# Tuning an antibody Fv against an acyl-CoA thioester hydrolase

The starting design is an antibody Fv whose VH and VL domains have no well-defined position on the target, an acyl-CoA thioester hydrolase from Actinomycetota. All structures and binding effects here are computed, not measured, and may be mistaken.

Target sequence: MPAVWSAPVRFVECDQQGVAFNAHYLTWADEAVNAWWVAAGVPYGALAAWGVEYYVKATALDWSSSARYGDTVEVDAELAQLGRTSLTLALTVRVGERVCCTVRTTYVATAGGRPVPWPDEVRELVSAG

Starting design: VH: EVQLVQSGAEVKKPGASVKVSCKASGYTFKYQYIYWVRQAPGQGLEWIGEINFSDGEKNFNEKFKSRATLTVDTSTSTAYLELSSLRSEDTAVYYCARGKRSLYWGQGTLVTVSS VL: DIQMTQSPSSLSASVGDRVTITCKASQNPGPYHAWFQQKPGKAPKGLIRSAGFQYSGVPSRFSGSGSGTDFTLTISSLQPEDFATYYCQQSGSVTDTFGQGTKVEIK

Numbering is sequential along each chain. Antibody residues carry VH or VL; all others are the target's. Each round mutates the working design, the best one so far.

## Round 1: VH E50W + VL N28E

VH Glu50 in CDR-H2 and VL Asn28 in CDR-L1 have no reliable contacts yet. Should this pair go into affinity maturation?

No; it is predicted to undermine binding. The Fv still does not settle, so contacts cannot explain why.

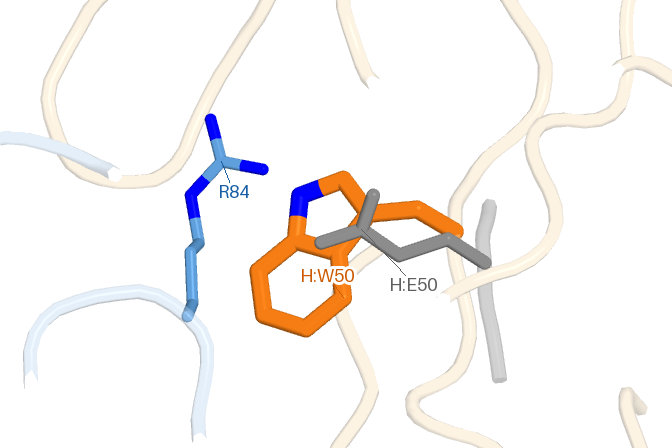
VH E50W near target Arg84, with the old side chain gray, the new one orange and target residues blue. Dashes in these pictures mark polar contacts in a single prediction; the description keeps to bonds found in a majority of the models.

## Round 2: VH Y31R + VL V94S

VH Tyr31 in CDR-H1 and VL Val94 in CDR-L3 also lack known partners. Should we worry that these mutations will wreck binding?

Yes, binding is predicted to worsen. The placement stays uncertain and the cause unclear.

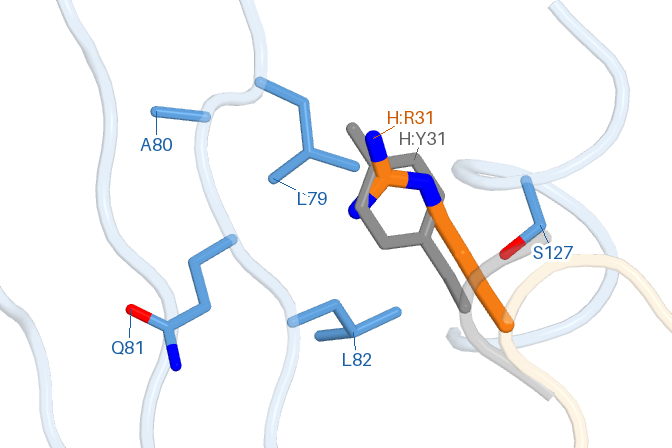
VH Y31R with target Leu79 to Leu82 and Ser127.

## Round 3: VL G92V

VL Gly92 lies in CDR-L3, with no dependable contacts. How does the valine variant stack up against the working design?

Ahead in predicted binding, and it becomes the working design. The Fv now has a defined position: VL Val92 packs against Arg114 and Val116, and its backbone hydrogen-bonds to Arg84. A branched side chain probably adds nonpolar contact while stiffening the loop.

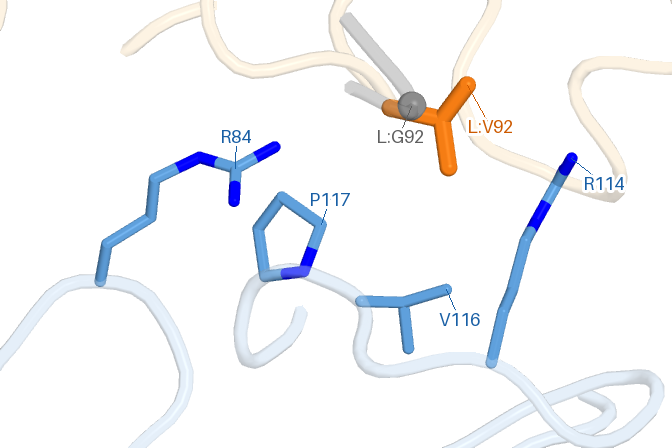
VL G92V with target Arg84, Arg114, Val116 and Pro117.

## Round 4: VH Y27N + VH Y31F

In CDR-H1, VH Tyr27 has no lasting contact. VH Tyr31 rests on Leu79, Gln81, Leu82 and Ser127, hydrogen-bonding to the Leu79 backbone and, through its own backbone, to Arg123. Is the pair positive, negative or null for affinity?

Positive, by prediction, and both mutations stay. VH Phe31 gives up the Leu79 bond but adds packing on Ala80, while VH Asn27 stays clear of the target. This strand may favor a plain ring, though either mutation could be responsible.

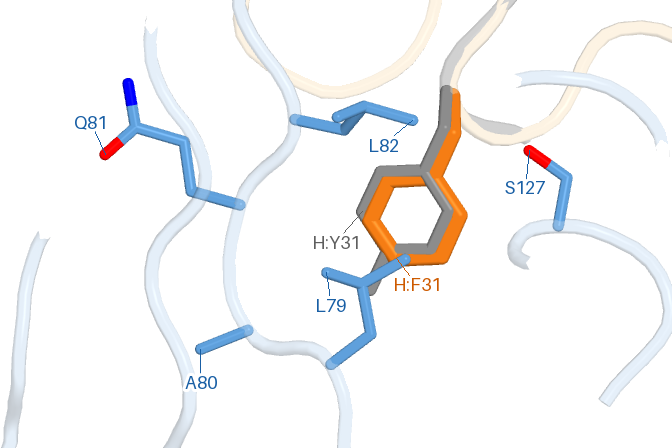
VH Y31F with target Leu79 to Leu82 and Ser127.

## Round 5: VL G30Y + VL S93E

VL Gly30 in CDR-L1 has no stable partner, and the backbone of VL Ser93 in CDR-L3 bonds to Arg84. Does this variant improve binding?

Yes, it is a predicted improvement, and both are kept. VL Tyr30 covers Gly51 and Ala111, while VL Glu93 retains the backbone bond. VL Pro31, VL Arg49 and VL Val94 gain packing too. Small target residues plausibly leave room for a ring, although its effect is not isolated.

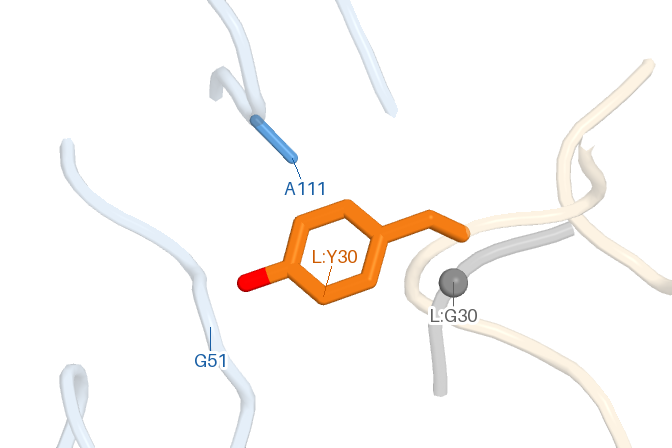
VL G30Y with target Gly51 and Ala111.

## Round 6: VH K30N + VH G99A

VH Lys30 in CDR-H1 grazes Ser127, and VH Gly99 in CDR-H3 grazes Asp120. Where does this variant land relative to the working design?

On par in predicted binding, so it is not adopted. VH Asn30 remains peripheral. VH Ala99 packs against Asp120, but VH Lys100 loses its backbone bond there, perhaps cancelling the gain.

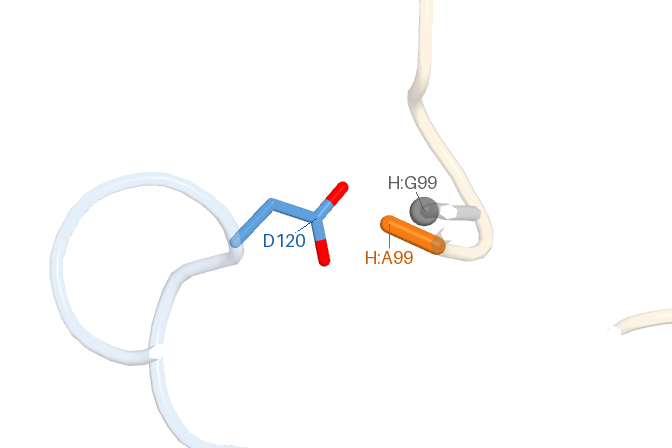
VH G99A with target Asp120.

## Round 7: VH R101Q + VL S91R

VH Arg101 in CDR-H3 holds Asp120 by a salt bridge and a backbone bond. VL Ser91 in CDR-L3 brushes Pro117. Should these mutations be carried forward?

No; they seem to weaken modelled binding. VH Gln101 keeps the backbone bond without the salt bridge, and VL Arg91 still only brushes Pro117. The arginine may add bulk and charge for no return, but the two effects cannot be separated.

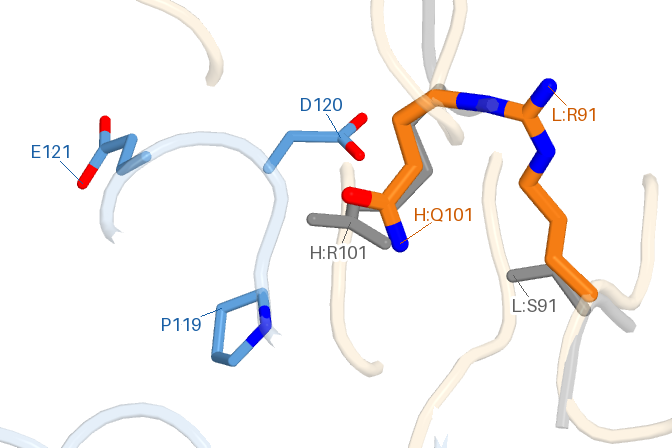
VH R101Q + VL S91R with target Pro119, Asp120 and Glu121.

## Round 8: VH Y33T + VL V92T

VH Tyr33 in CDR-H1 lies against Gly83, Arg84 and Arg123 and bonds to the Arg84 backbone. VL Val92 packs on Val116. Is there reason to fear for binding?

Yes, it is predicted to fall sharply, and the pair is dropped. VH Thr33 bonds to Arg123 but loses the ring's contacts, and VL Thr92 keeps only the backbone bond to Arg84. Losing packing at both sites probably explains the fall.

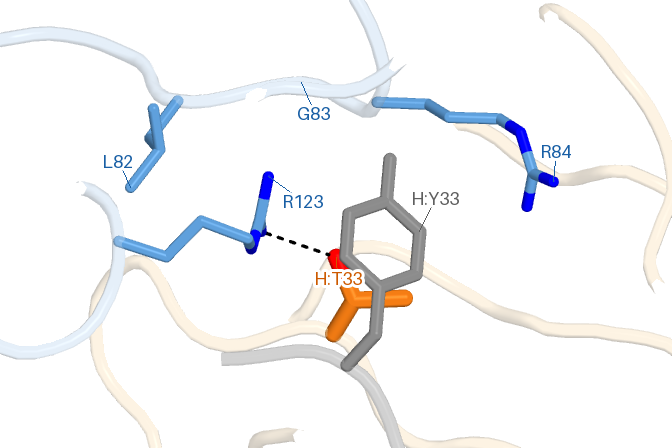
VH Y33T with target Leu82, Gly83, Arg84 and Arg123.

## Round 9: VL Y32I

VL Tyr32 in CDR-L1 spans Val116, Pro117 and Pro119 and bonds to the Pro117 backbone. How does isoleucine compare?

It falls behind in predicted binding, so tyrosine stays. VL Ile32 makes only glancing contact with Val116 and Pro117. Hydrophobicity alone seems insufficient: this proline-rich loop probably suits a flat ring with a hydroxyl.

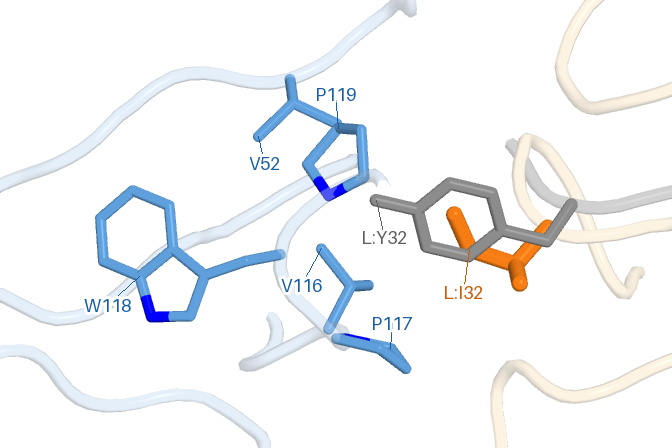
VL Y32I with target Val52 and Val116 to Pro119.

## Round 10: VH Y33F + VH R101S

VH Tyr33 supplies packing and a bond to the Arg84 backbone; VH Arg101 supplies a salt bridge and backbone bond to Asp120. Does the pair rate positive, negative or null for affinity?

Positive, the prediction says, and both join the working design. VH Phe33 preserves the packing, while VH Glu57 takes over bonding to the Arg84 backbone. VH Ser101 keeps its backbone bond. Hydroxyl and salt bridge both appear dispensable, though neither mutation can claim the gain alone.

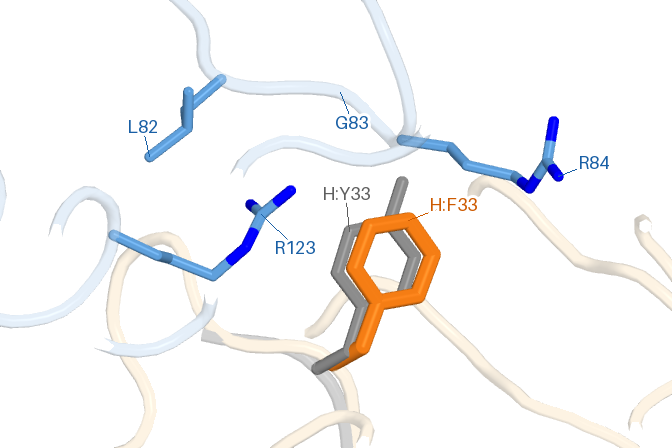
VH Y33F with target Leu82, Gly83, Arg84 and Arg123.

## Round 11: VH K30L + VL P31W

VH Lys30 skims Ser127, and VL Pro31 in CDR-L1 rests on Ala111. Is this variant an improvement?

No, it is a predicted regression and is discarded. VH Leu30 stays marginal. VL Trp31 packs on Trp50 and bonds to its backbone, but VL Tyr30 loses Gly51 and Arg114, and VL Tyr32 loses Pro119. The large ring may displace its neighbors.

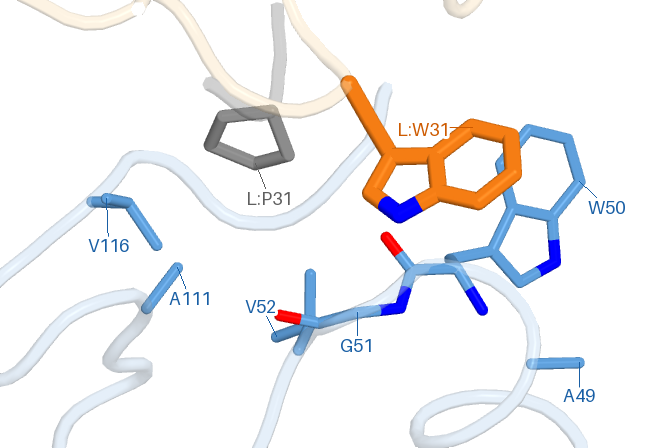
VL P31W with target Ala49 to Val52, Ala111 and Val116.

## Round 12: VH E57I + VL V92A

VH Glu57 in CDR-H2 bonds to the Arg84 backbone. VL Val92 bonds to Arg84 and packs on Arg114 and Val116. Where does this variant land?

Far below the working design in predicted binding, and it is set aside. VH Ile57 has no lasting contact, and VL Ala92 only grazes Arg84 and Pro117. Losing both holds on Arg84, along with the valine's packing, likely outweighs new contacts at Trp50 and Glu121.

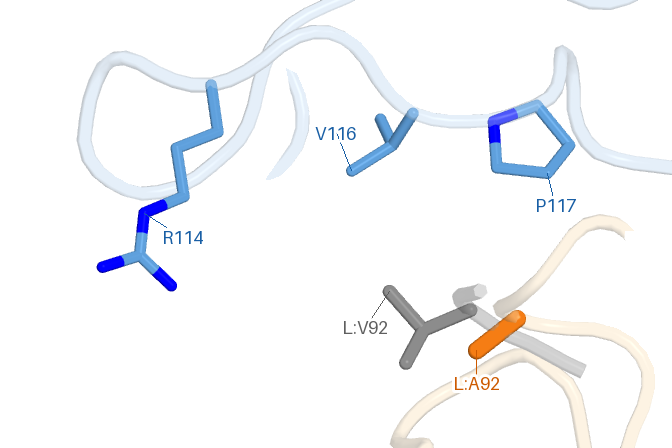
VL V92A with target Arg114, Val116 and Pro117.

## Round 13: VL N28Q + VL V94Q

The VL Asn28 backbone bonds to Arg114, and VL Val94 leans on Arg84. Do these glutamines belong in affinity maturation?

No; they are expected to erode binding. Each scarcely reaches its arginine, and VL Val92 loses its hold on both arginines. Longer, flexible side chains may fit these loops less snugly.

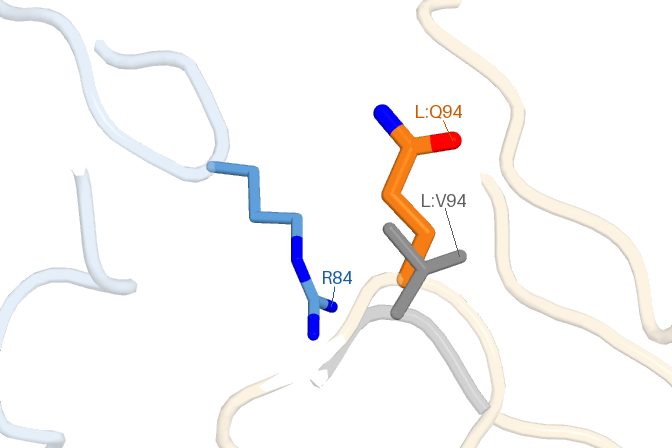
VL V94Q with target Arg84.

## Round 14: VH F31N + VH S54F

VH Phe31 covers Leu79, Gln81, Leu82 and Ser127, while VH Ser54 in CDR-H2 has no regular partner. Should we worry about this pair?

Yes, computed binding worsens, so it is left out. VH Asn31 gains a bond to Ser127 but leaves Leu79 and Gln81. VH Phe54 reaches Ala80 and Gln81, yet a ring there apparently cannot replace one at VH 31.

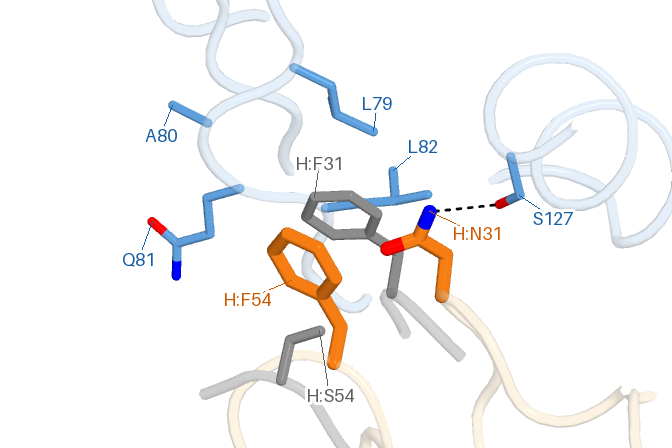
VH F31N + VH S54F with target Leu79 to Leu82 and Ser127.

## Round 15: VL V92A

Here VL Val92, which contacts Arg84, Arg114 and Val116, changes alone. How does alanine stack up?

Behind in predicted binding, so valine stays. VL Ala92 keeps the backbone bond but loses the packing, suggesting that the side chain itself matters. The drop is smaller than in round 12, which implies that VH E57I added harm there.

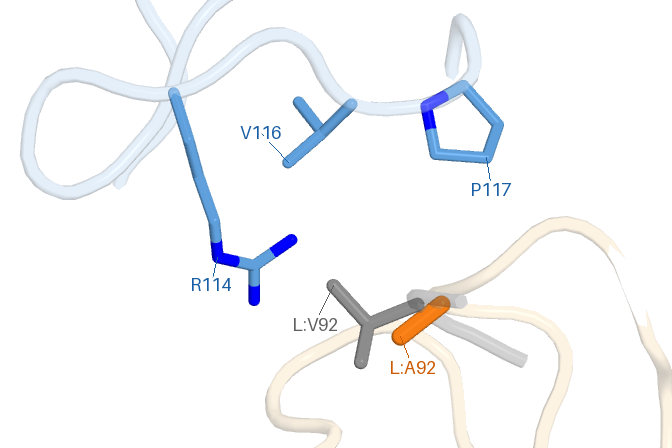
VL V92A with target Arg114, Val116 and Pro117.

## Round 16: VH F33Y + VL Y32R

VH Phe33 packs on Gly83, Arg84 and Arg123; VL Tyr32 covers Val116, Pro117 and Pro119. Is the pair positive, negative or null for affinity?

Most likely negative, by prediction, and it is not kept. VH Tyr33 regains the Arg84 backbone bond as VH Glu57 loses it. VL Arg32 bonds to the Trp50 backbone but retains only Pro117 of its old partners. Losing this ring probably hurts, as in round 9.

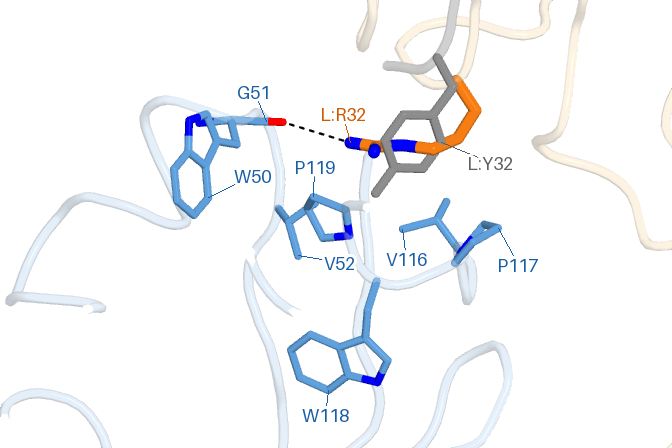
VL Y32R with target Trp50 to Val52 and Val116 to Pro119.

## Round 17: VH G99Y + VH L103D

In CDR-H3, VH Gly99 and VH Leu103 lightly touch Asp120 and Glu124, respectively. Does this variant improve binding?

No, the prediction is a regression, and it is dropped. Neither new residue engages the target, and VH Lys100 loses its bond to Asp120. Added bulk may distort the loop, or the acidic helix may repel the aspartate.

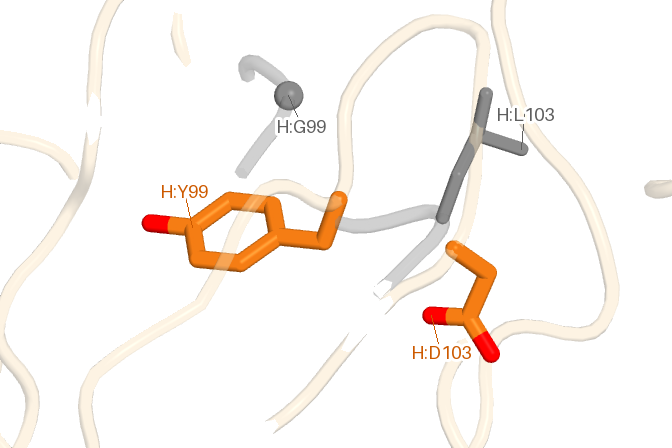
VH G99Y + VH L103D, with the old binder laid onto the new pose and no target residue close enough to draw.

## What this target wants from a binder

The best design comes from round 10 and carries VH Y27N + Y31F + Y33F + R101S and VL G30Y + G92V + S93E. Its predicted binding is far better than the starting design's, with a confidently modelled interface.

Final design: VH: EVQLVQSGAEVKKPGASVKVSCKASGNTFKFQFIYWVRQAPGQGLEWIGEINFSDGEKNFNEKFKSRATLTVDTSTSTAYLELSSLRSEDTAVYYCARGKSSLYWGQGTLVTVSS VL: DIQMTQSPSSLSASVGDRVTITCKASQNPYPYHAWFQQKPGKAPKGLIRSAGFQYSGVPSRFSGSGSGTDFTLTISSLQPEDFATYYCQQSVEVTDTFGQGTKVEIK

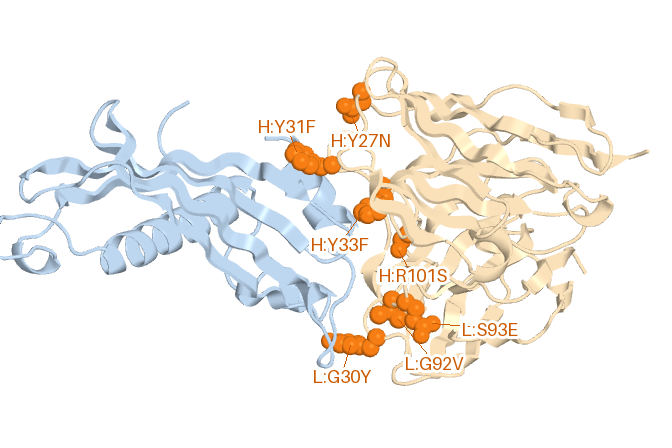
The final complex, with the target pale blue, the binder pale orange and side chains that differ from the start as orange spheres.

The predictions favor aromatic rings at four positions: phenylalanine at VH 31 on the Leu79 to Leu82 strand, phenylalanine at VH 33 against Gly83, Arg84 and Arg123, tyrosine at VL 30 over Gly51 and Ala111, and tyrosine at VL 32 along Val116, Pro117 and Pro119. They also favor valine at VL 92, against Arg114 and Val116. Only VL 32 and VL 92 are tested singly, so the evidence is clearest there.

Polar contacts surround this packing. VH Glu57 and the VL 92 and VL 93 backbones hold Arg84, while the VH 100 and VH 101 backbones hold Asp120, with serine sufficient at VH 101. VH Arg98 and VL Arg49 form salt bridges with Glu124 and Glu121, though neither is varied.

The predictions argue against replacing the rings with nonaromatic residues, shrinking VL Val92, removing VH Glu57, or adding bulk at VL 31 and VH 99. A new contact seems worth little when it costs the neighbors theirs.